A nanobody against a Lentzea META domain-containing protein

The starting design, a 122-residue nanobody, sat across an exposed loop of its target, a META domain-containing protein from Lentzea.

Target sequence: MRELEGAWTVDGLVADGDVSPLPAGVKATISFEEGRIHVHGGCNSGSADGCEVDGRTITFGPLVSTLMLCGPDEMAVEHAVFTVLGRGEVTYRVDGEAVTLTNAEGAGLRLRR

Starting nanobody: QVQLQESGGGLVQAGGSLRLSCAASGNTSRIAATGWYRQAPGKEREFVASITRGGRTNYADSVKGRFTISRDNAKNTVYLQMNSLKPEDTAVYYCAVRDLLTGRPYDYRIYWGQGTQVTVSS

Predicted complex (target, then binder):
Amino acid sequence: MRELEGAWTVDGLVADGDVSPLPAGVKATISFEEGRIHVHGGCNSGSADGCEVDGRTITFGPLVSTLMLCGPDEMAVEHAVFTVLGRGEVTYRVDGEAVTLTNAEGAGLRLRR
Amino acid sequence: QVQLQESGGGLVQAGGSLRLSCAASGNTSRIAATGWYRQAPGKEREFVASITRGGRTNYADSVKGRFTISRDNAKNTVYLQMNSLKPEDTAVYYCAVRDLLTGRPYDYRIYWGQGTQVTVSS
């Protein structure tokens, strides 16, 4: 868990084995701290408590967030980010300075510091 | 399911004002936010303004200071007051709602109205 601690920028959306960049001007972040995940999905921000790590698996409680409407690009990024995190479980892989989170359905987020 | 009815569009001279209304009916208890988007001919639909159930507003930069979004929860109606209208505001305006399916942030649906035409003449 210590290798994940702190703030990360989402720099790619993973789907079907492909990594896509975020649309220009959209920023998304995720941070890990003592038992909690905080996320900004592009439009809305949210958090989940009960964050635990077992091996390479991260589990956490229900994600709660703000529920605004924003522009189409922000909404598309948010949908992808919250979909990856929405089941309360991801696996992670460390690859140099990058970390990739994936859920059981193969959707994922590429993170960098 | 949610149904949306827009009204208040029309033809107006530049510098004028219009007030759009979006009335929601059906199962409205899980609407988290309501907003307005617009689409001009040959252009993509763009965000205009939104308001959450709790009253938090969000505006596109192009309309800040000229447009005001508000709502009447008792009537399930959201209003867009459009002042100082410019020809560039000419578009079909669409009401949209963020409707929660299960209460989880990722599990929602966007319902759209049919649109109302706003035409600003110079």

Numbering is sequential along each chain, with no antibody scheme applied, and residues are the binder's unless assigned to the target. CDR1, CDR2 and the framework cradled the target's L67 to G71 stretch, with Y37, S50, N58 and R98 hydrogen-bonding to its backbone. CDR3 reached across to target M75, E78, F82 and G86. All structures and binding effects here came from a model's predictions, and none was measured.

1. The first variant changed R to L at position 56 and P to I at position 105. R56 had rested on target M68, and P105 on target L63, S65 and F82. The model predicted improved binding, and this became the baseline. L56 kept target M68 and added T66, while I105 met target N44, L67, E78 and F82. Aliphatic side chains plausibly suited these largely greasy patches, though neither mutation was tested alone.

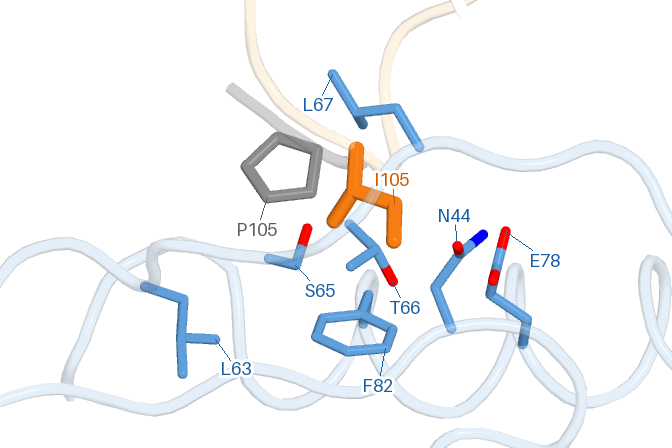
P to I at position 105 near target L63, L67 and F82, with the old side chain gray, the new one orange and target residues blue. These views use one predicted model apiece and draw its polar contacts as dashes; the text counts only contacts that most of the models share.

2. Next came G to D at position 103, which had no steady partner, and Y to R at position 108, which had leaned on target M75. The computed consequence was weakened binding, so the baseline stayed. D103 found no partner either. R108 hydrogen-bonded to target S65 and T66 and formed a salt bridge with target E78, but A33, L56 and N58 lost contacts. Perhaps two arginines, R98 and R108, crowded one carboxylate.

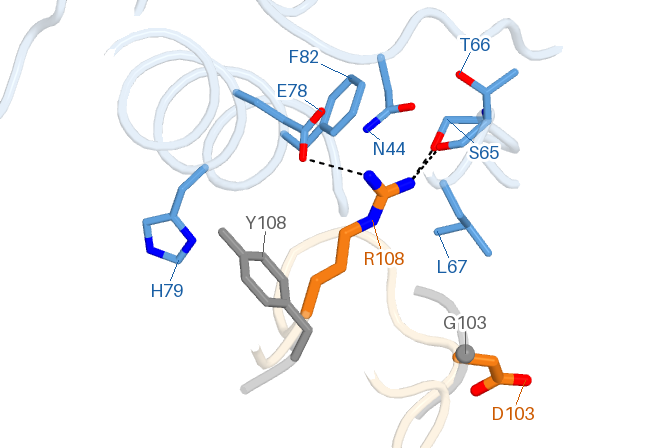
Y to R at position 108 and G to D at position 103, with target S65, T66 and E78.

3. This variant changed R to F at position 98 and D to Y at position 99. R98 had engaged the target's M68 backbone, L69 and E78, while D99 had no steady contact. Predicted engagement waned, and the pair was set aside. F98 nestled among target L67, L69 and M75, and Y99 stayed clear. The new packing may not have repaid the lost hydrogen bond and salt bridge.

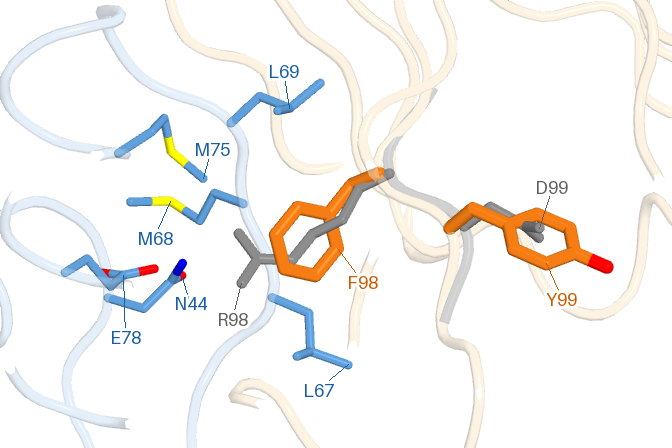
R to F at position 98 and D to Y at position 99, with target L67, L69, M75 and E78.

4. The previous two pairs were then combined: R to F at position 98, D to Y at 99, G to D at 103 and Y to R at 108, replacing the contacts with target M68, L69, E78 and M75. Predicted affinity rose, and all four entered the baseline. F98 again lay among target L67, L69 and M75, R108 hydrogen-bonded to target S65, and Y37 gained target G71 and P72. The pairs depended on each other, possibly because F98 took over target M75 from Y108 while R108 restored a nearby positive charge without crowding.

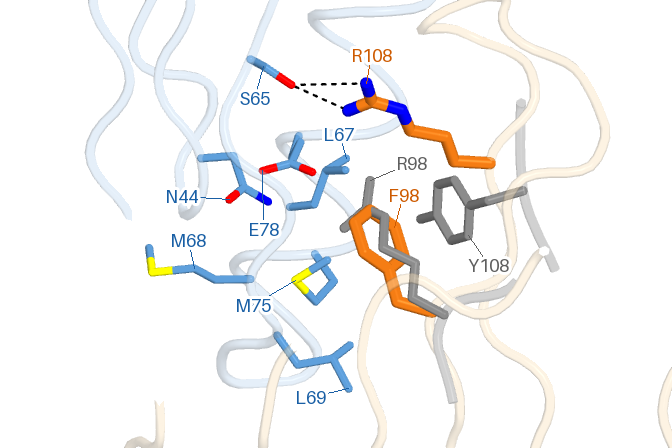
R to F at position 98 and Y to R at position 108, with target S65, L67, L69 and M75.

5. The mutations were F to W at position 98, in that hydrophobic cluster, and R to Q at position 108, the partner of target S65. The model indicated greatly impaired binding, and neither was kept. W98 spread to target N44 and M68, Q108 bonded to target H79 instead, and L100 lost target L67. The larger ring may have displaced its neighbours, or the missing charge may have mattered.

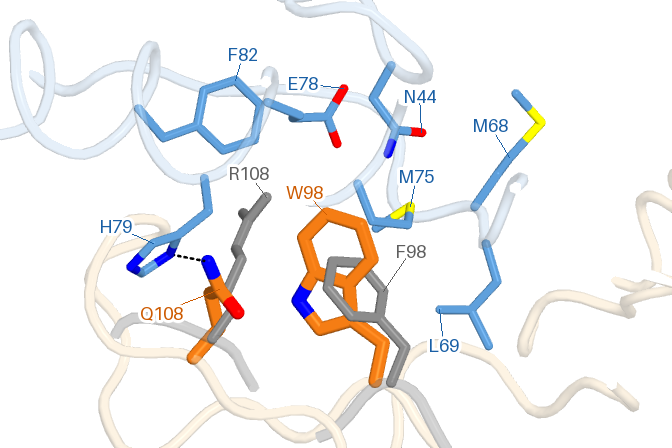
F to W at position 98 and R to Q at position 108, with target M68, L69, M75 and H79.

6. The same sites took F to V at position 98 and R to H at position 108. The predicted result was much weaker binding, leaving the baseline in place. V98 reached only target L69, and H108 merely grazed target L67. Valine was probably too short to span the cluster, and the bond to target S65 was gone too.

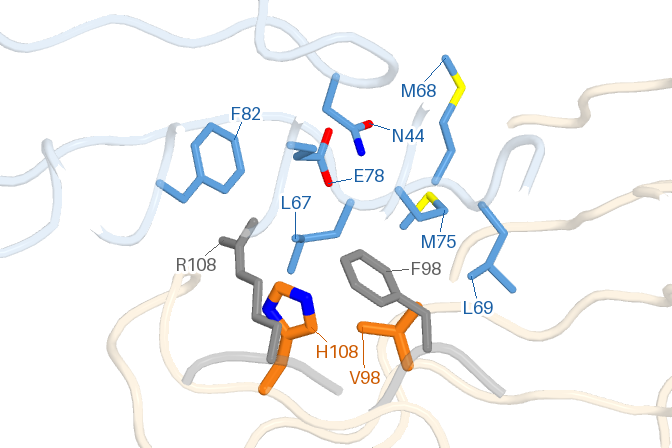
F to V at position 98 and R to H at position 108, with target L67, L69 and M75.

7. This variant changed T to I at position 34, T to H at 52, L to F at 100 and R to Y at 108. The old residues had, respectively, brushed target L69, touched M68, touched L67 and bonded to S65. Modelled engagement fell sharply, and the variant was dropped. It could not be placed reliably, so no contact explained the loss.

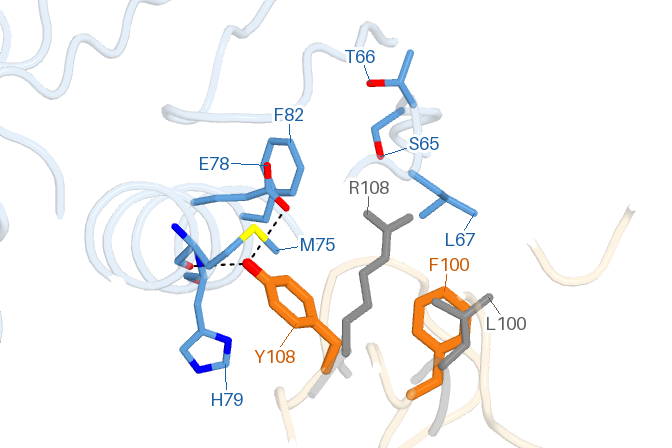
R to Y at position 108 and L to F at position 100, with target S65, T66 and L67.

8. Next were F to Y at position 98, against target L67, L69 and M75, and L to T at position 100, against target L67. Predicted affinity roughly held, and the baseline was retained. Y98 kept those contacts and hydrogen-bonded to target E78, while T100 still touched target L67. A six-membered ring apparently served with or without a hydroxyl.

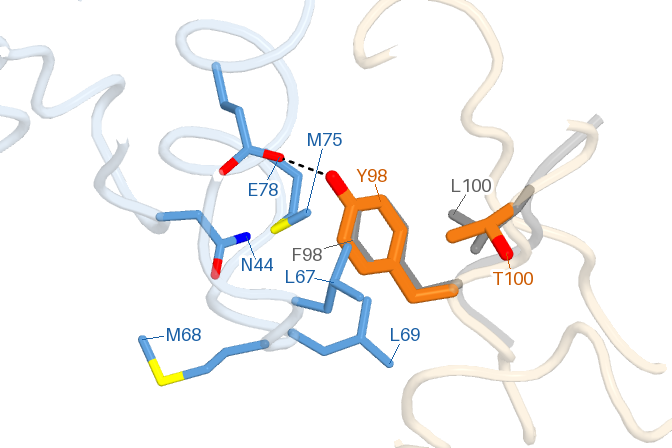
F to Y at position 98 and L to T at position 100, with target L67, M75 and E78.

9. The mutations were G to P at position 35, F to W at 98, I to W at 105 and Y to T at 106. G35 had skimmed target L69, F98 had filled its cluster, I105 had touched target L63, F82 and G86, and Y106 target G86 and R87. The model predicted severely impaired binding with no dependable pose, and the baseline stood. Tryptophan's bulk or proline in a strand could have been responsible.

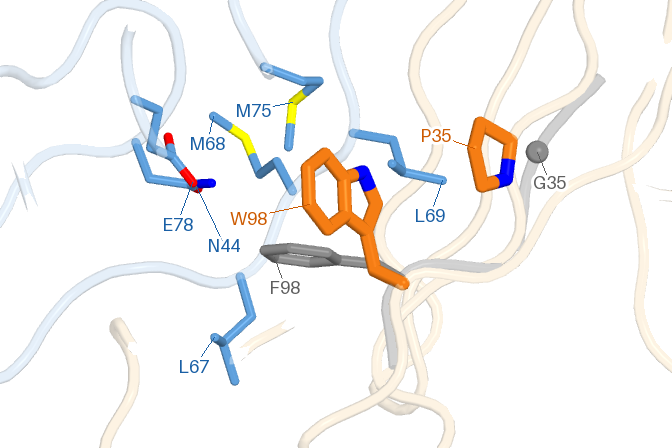
F to W at position 98 and G to P at position 35, overlaid on the baseline pose with target L67, L69 and M75.

10. This variant changed I to V at position 105, beside target L63, F82 and G86, and R to H at position 108, bonded to target S65. The expected consequence was weaker binding, and it was not adopted. V105 kept target L63 and F82, but H108 only brushed target H79, and I110 lost target L69 and M75. Removing the arginine seemed the likelier cause.

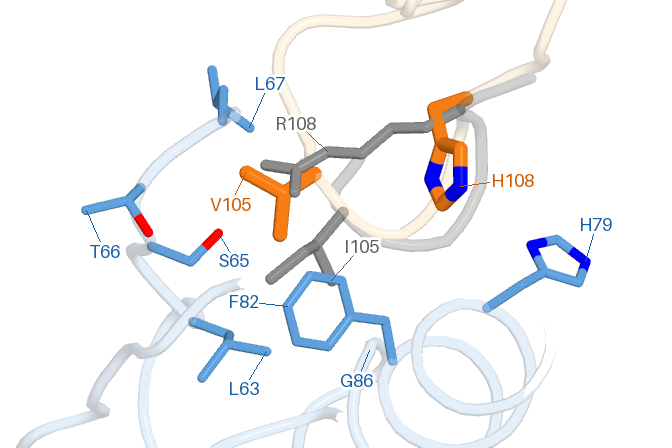
I to V at position 105 and R to H at position 108, with target L63, S65, H79 and F82.

11. Next came A to W at position 32, A to L at 33, L to M at 100 and Y to V at 106. A32 and L100 had touched target L67, A33 target L69, and Y106 target G86 and R87. Computed engagement dropped steeply, and none was kept. No trustworthy complex emerged, perhaps because the alanine sites had little spare room.

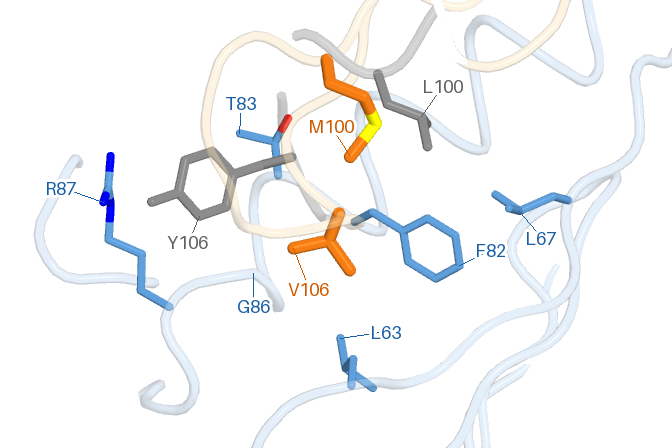
Y to V at position 106 and L to M at position 100, with target L67, G86 and R87.

12. The mutations were N to E at position 58, which had grazed target L69, and R to E at position 108, bonded to target S65. Predicted affinity fell heavily, and the baseline remained. The pose was uncertain, though a carboxylate at 108 might have been repelled by target E78.

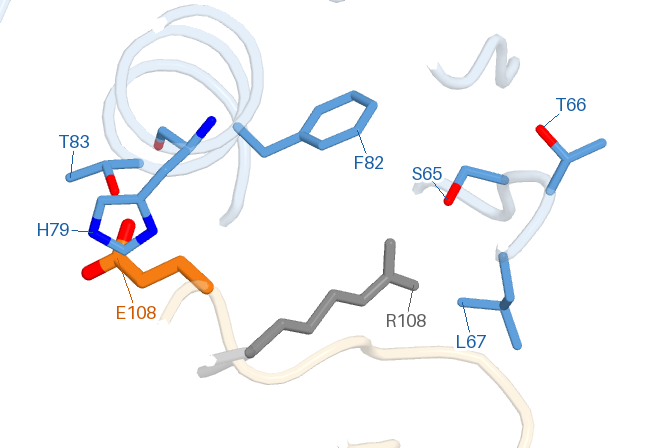
R to E at position 108, overlaid on the baseline pose with target S65, T66 and H79.

13. This variant changed I to V at position 105, beside target L63, F82 and G86, and Y to D at position 106, against target G86 and R87. The model indicated better binding, and both joined the baseline. V105 kept target L63 and F82, and D106 formed a salt bridge with target R87. That pairing plausibly drove the gain, although R104 now sat near the same positive charge.

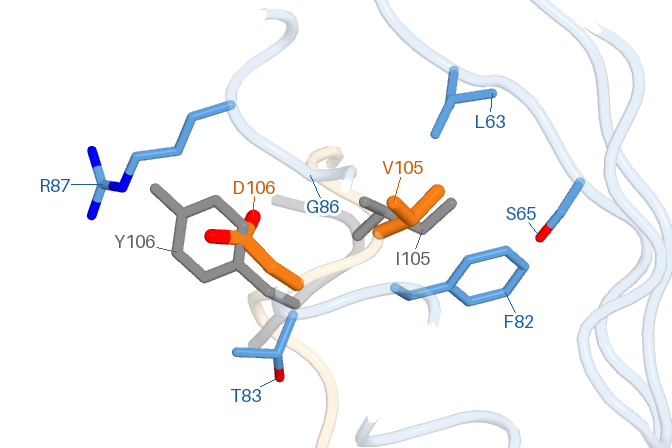
I to V at position 105 and Y to D at position 106, with target L63, F82 and R87.

14. Next were A to S at position 32, F to R at 98, V to P at 105 and D to Y at 106. These sites had held, in turn, target L67, the hydrophobic cluster, target L63 and F82, and target G86 and R87. The computed consequence was greatly weakened binding, so the baseline stayed. S32 bonded to the target's L67 backbone and R98 regained target E78. Those gains probably could not offset P105's slight contact, the lost bridge to target R87 and R108's release of target S65.

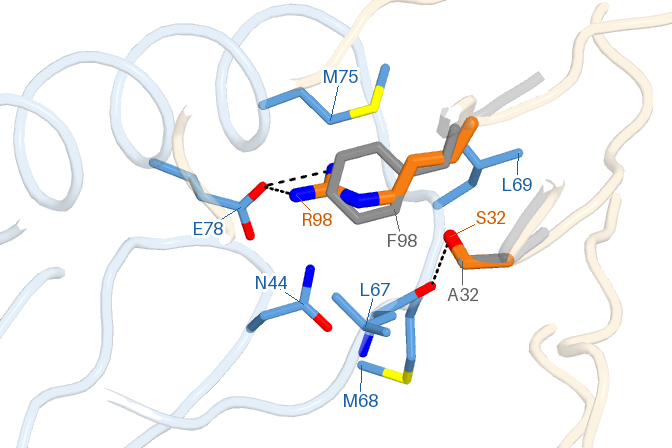
F to R at position 98 and A to S at position 32, with target L67, L69 and E78.

15. The mutations were T to S at position 52, F to N at 98, R to K at 104 and R to Y at 108. T52 had touched target M68, F98 its cluster and R108 target S65, while R104 lay near target R87. Predicted engagement waned drastically, and all were discarded. N98 reached only target L69, S52 and Y108 made glancing contacts, and K104 had no steady partner. Thinner hydrophobic packing likely contributed.

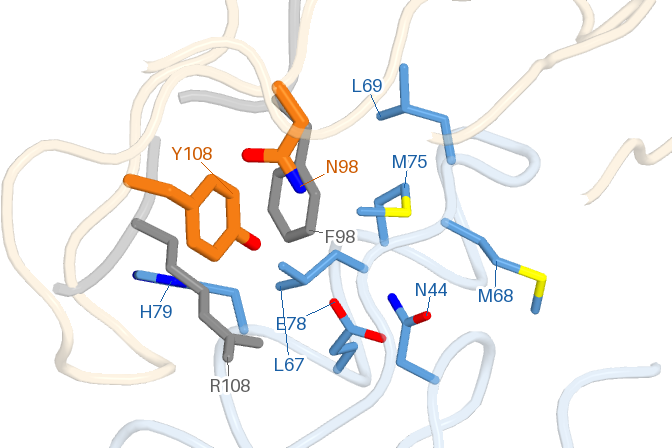
F to N at position 98 and R to Y at position 108, with target L67, L69, M75 and H79.

16. This variant changed S to W at position 50, bonded to the target's L69 backbone, and V to W at position 105, against target L63 and F82. Expected affinity plunged, and the baseline stood. The model could not settle on a pose; either indole may have been too large.

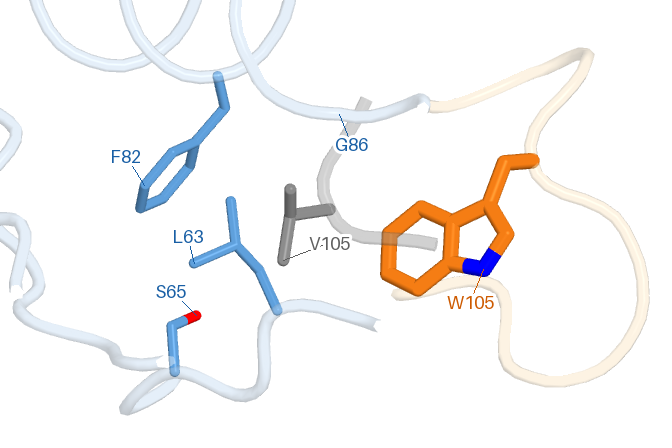
V to W at position 105, overlaid on the baseline pose with target L63 and F82.

17. Next came A to L at position 33, against target L69, and R to K at position 108, bonded to target S65. The model predicted far poorer binding, and neither was kept. With no reliable placement, crowding by leucine could not be separated from lysine being a poor substitute for arginine.

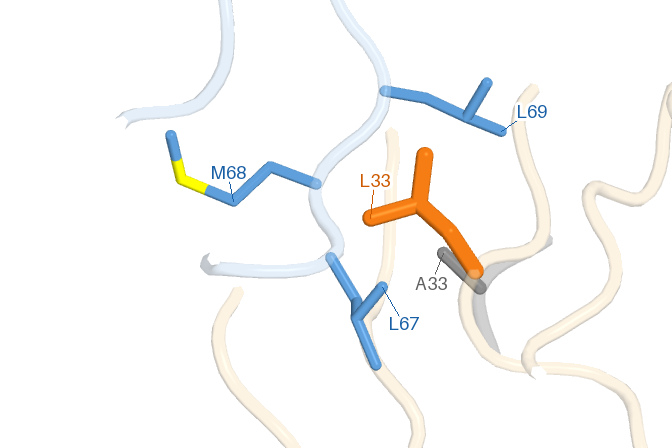
A to L at position 33, overlaid on the baseline pose with target L67, M68 and L69.

18. The mutations were A to V at position 33, against target L69, and L to W at position 100, against target L67. The predicted consequence was much weaker binding, leaving the baseline unchanged. V33 touched target L67 and L69, but W100 had no steady partner, S50 lost its backbone hydrogen bond and T52 lost target M68. The added bulk may have nudged the target loop out of its cradle.

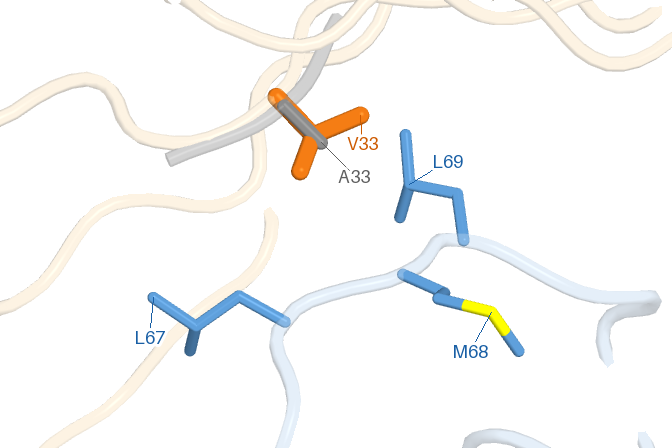
A to V at position 33, with target L67, M68 and L69.

The best design was variant 13, carrying L56, F98, Y99, D103, V105, D106 and R108. Its modelled interface was confident, and it was predicted to bind far better than the start.

Final nanobody: QVQLQESGGGLVQAGGSLRLSCAASGNTSRIAATGWYRQAPGKEREFVASITRGGLTNYADSVKGRFTISRDNAKNTVYLQMNSLKPEDTAVYYCAVFYLLTDRVDDRRIYWGQGTQVTVSS

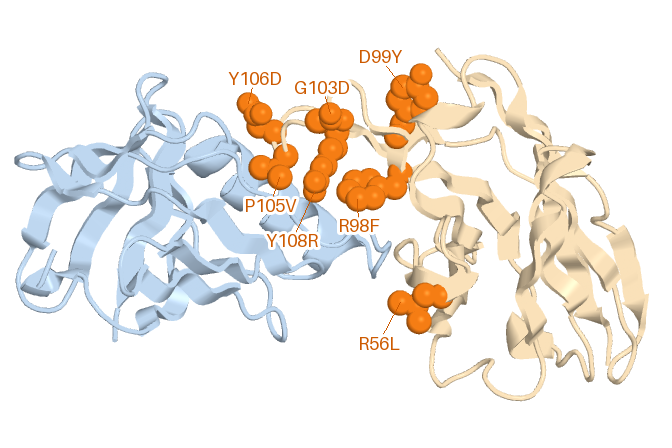
The final complex, with the target pale blue, the binder pale orange and side chains that differ from the start as orange spheres.

The predictions favored a snug cradle for the target's loop. This meant alanines at positions 32 and 33, Y37 and S50 bonding to its backbone, F47 against target C70 and G71, and T52 and L56 on target M68. In CDR3 they favored phenylalanine or tyrosine at 98 among target L67, L69 and M75, supported by I110 and by leucine or threonine at 100. They also favored a branched aliphatic residue at 105 on target L63 and F82, aspartate at 106 facing target R87, and arginine at 108 when paired with the ring at 98.

The predictions went against enlarging position 33, putting tryptophan into this interface, shrinking position 98, having arginine at both 98 and 108, and replacing R108 once F98 was present. Every variant carried several mutations, so these preferences remained inferences from combinations.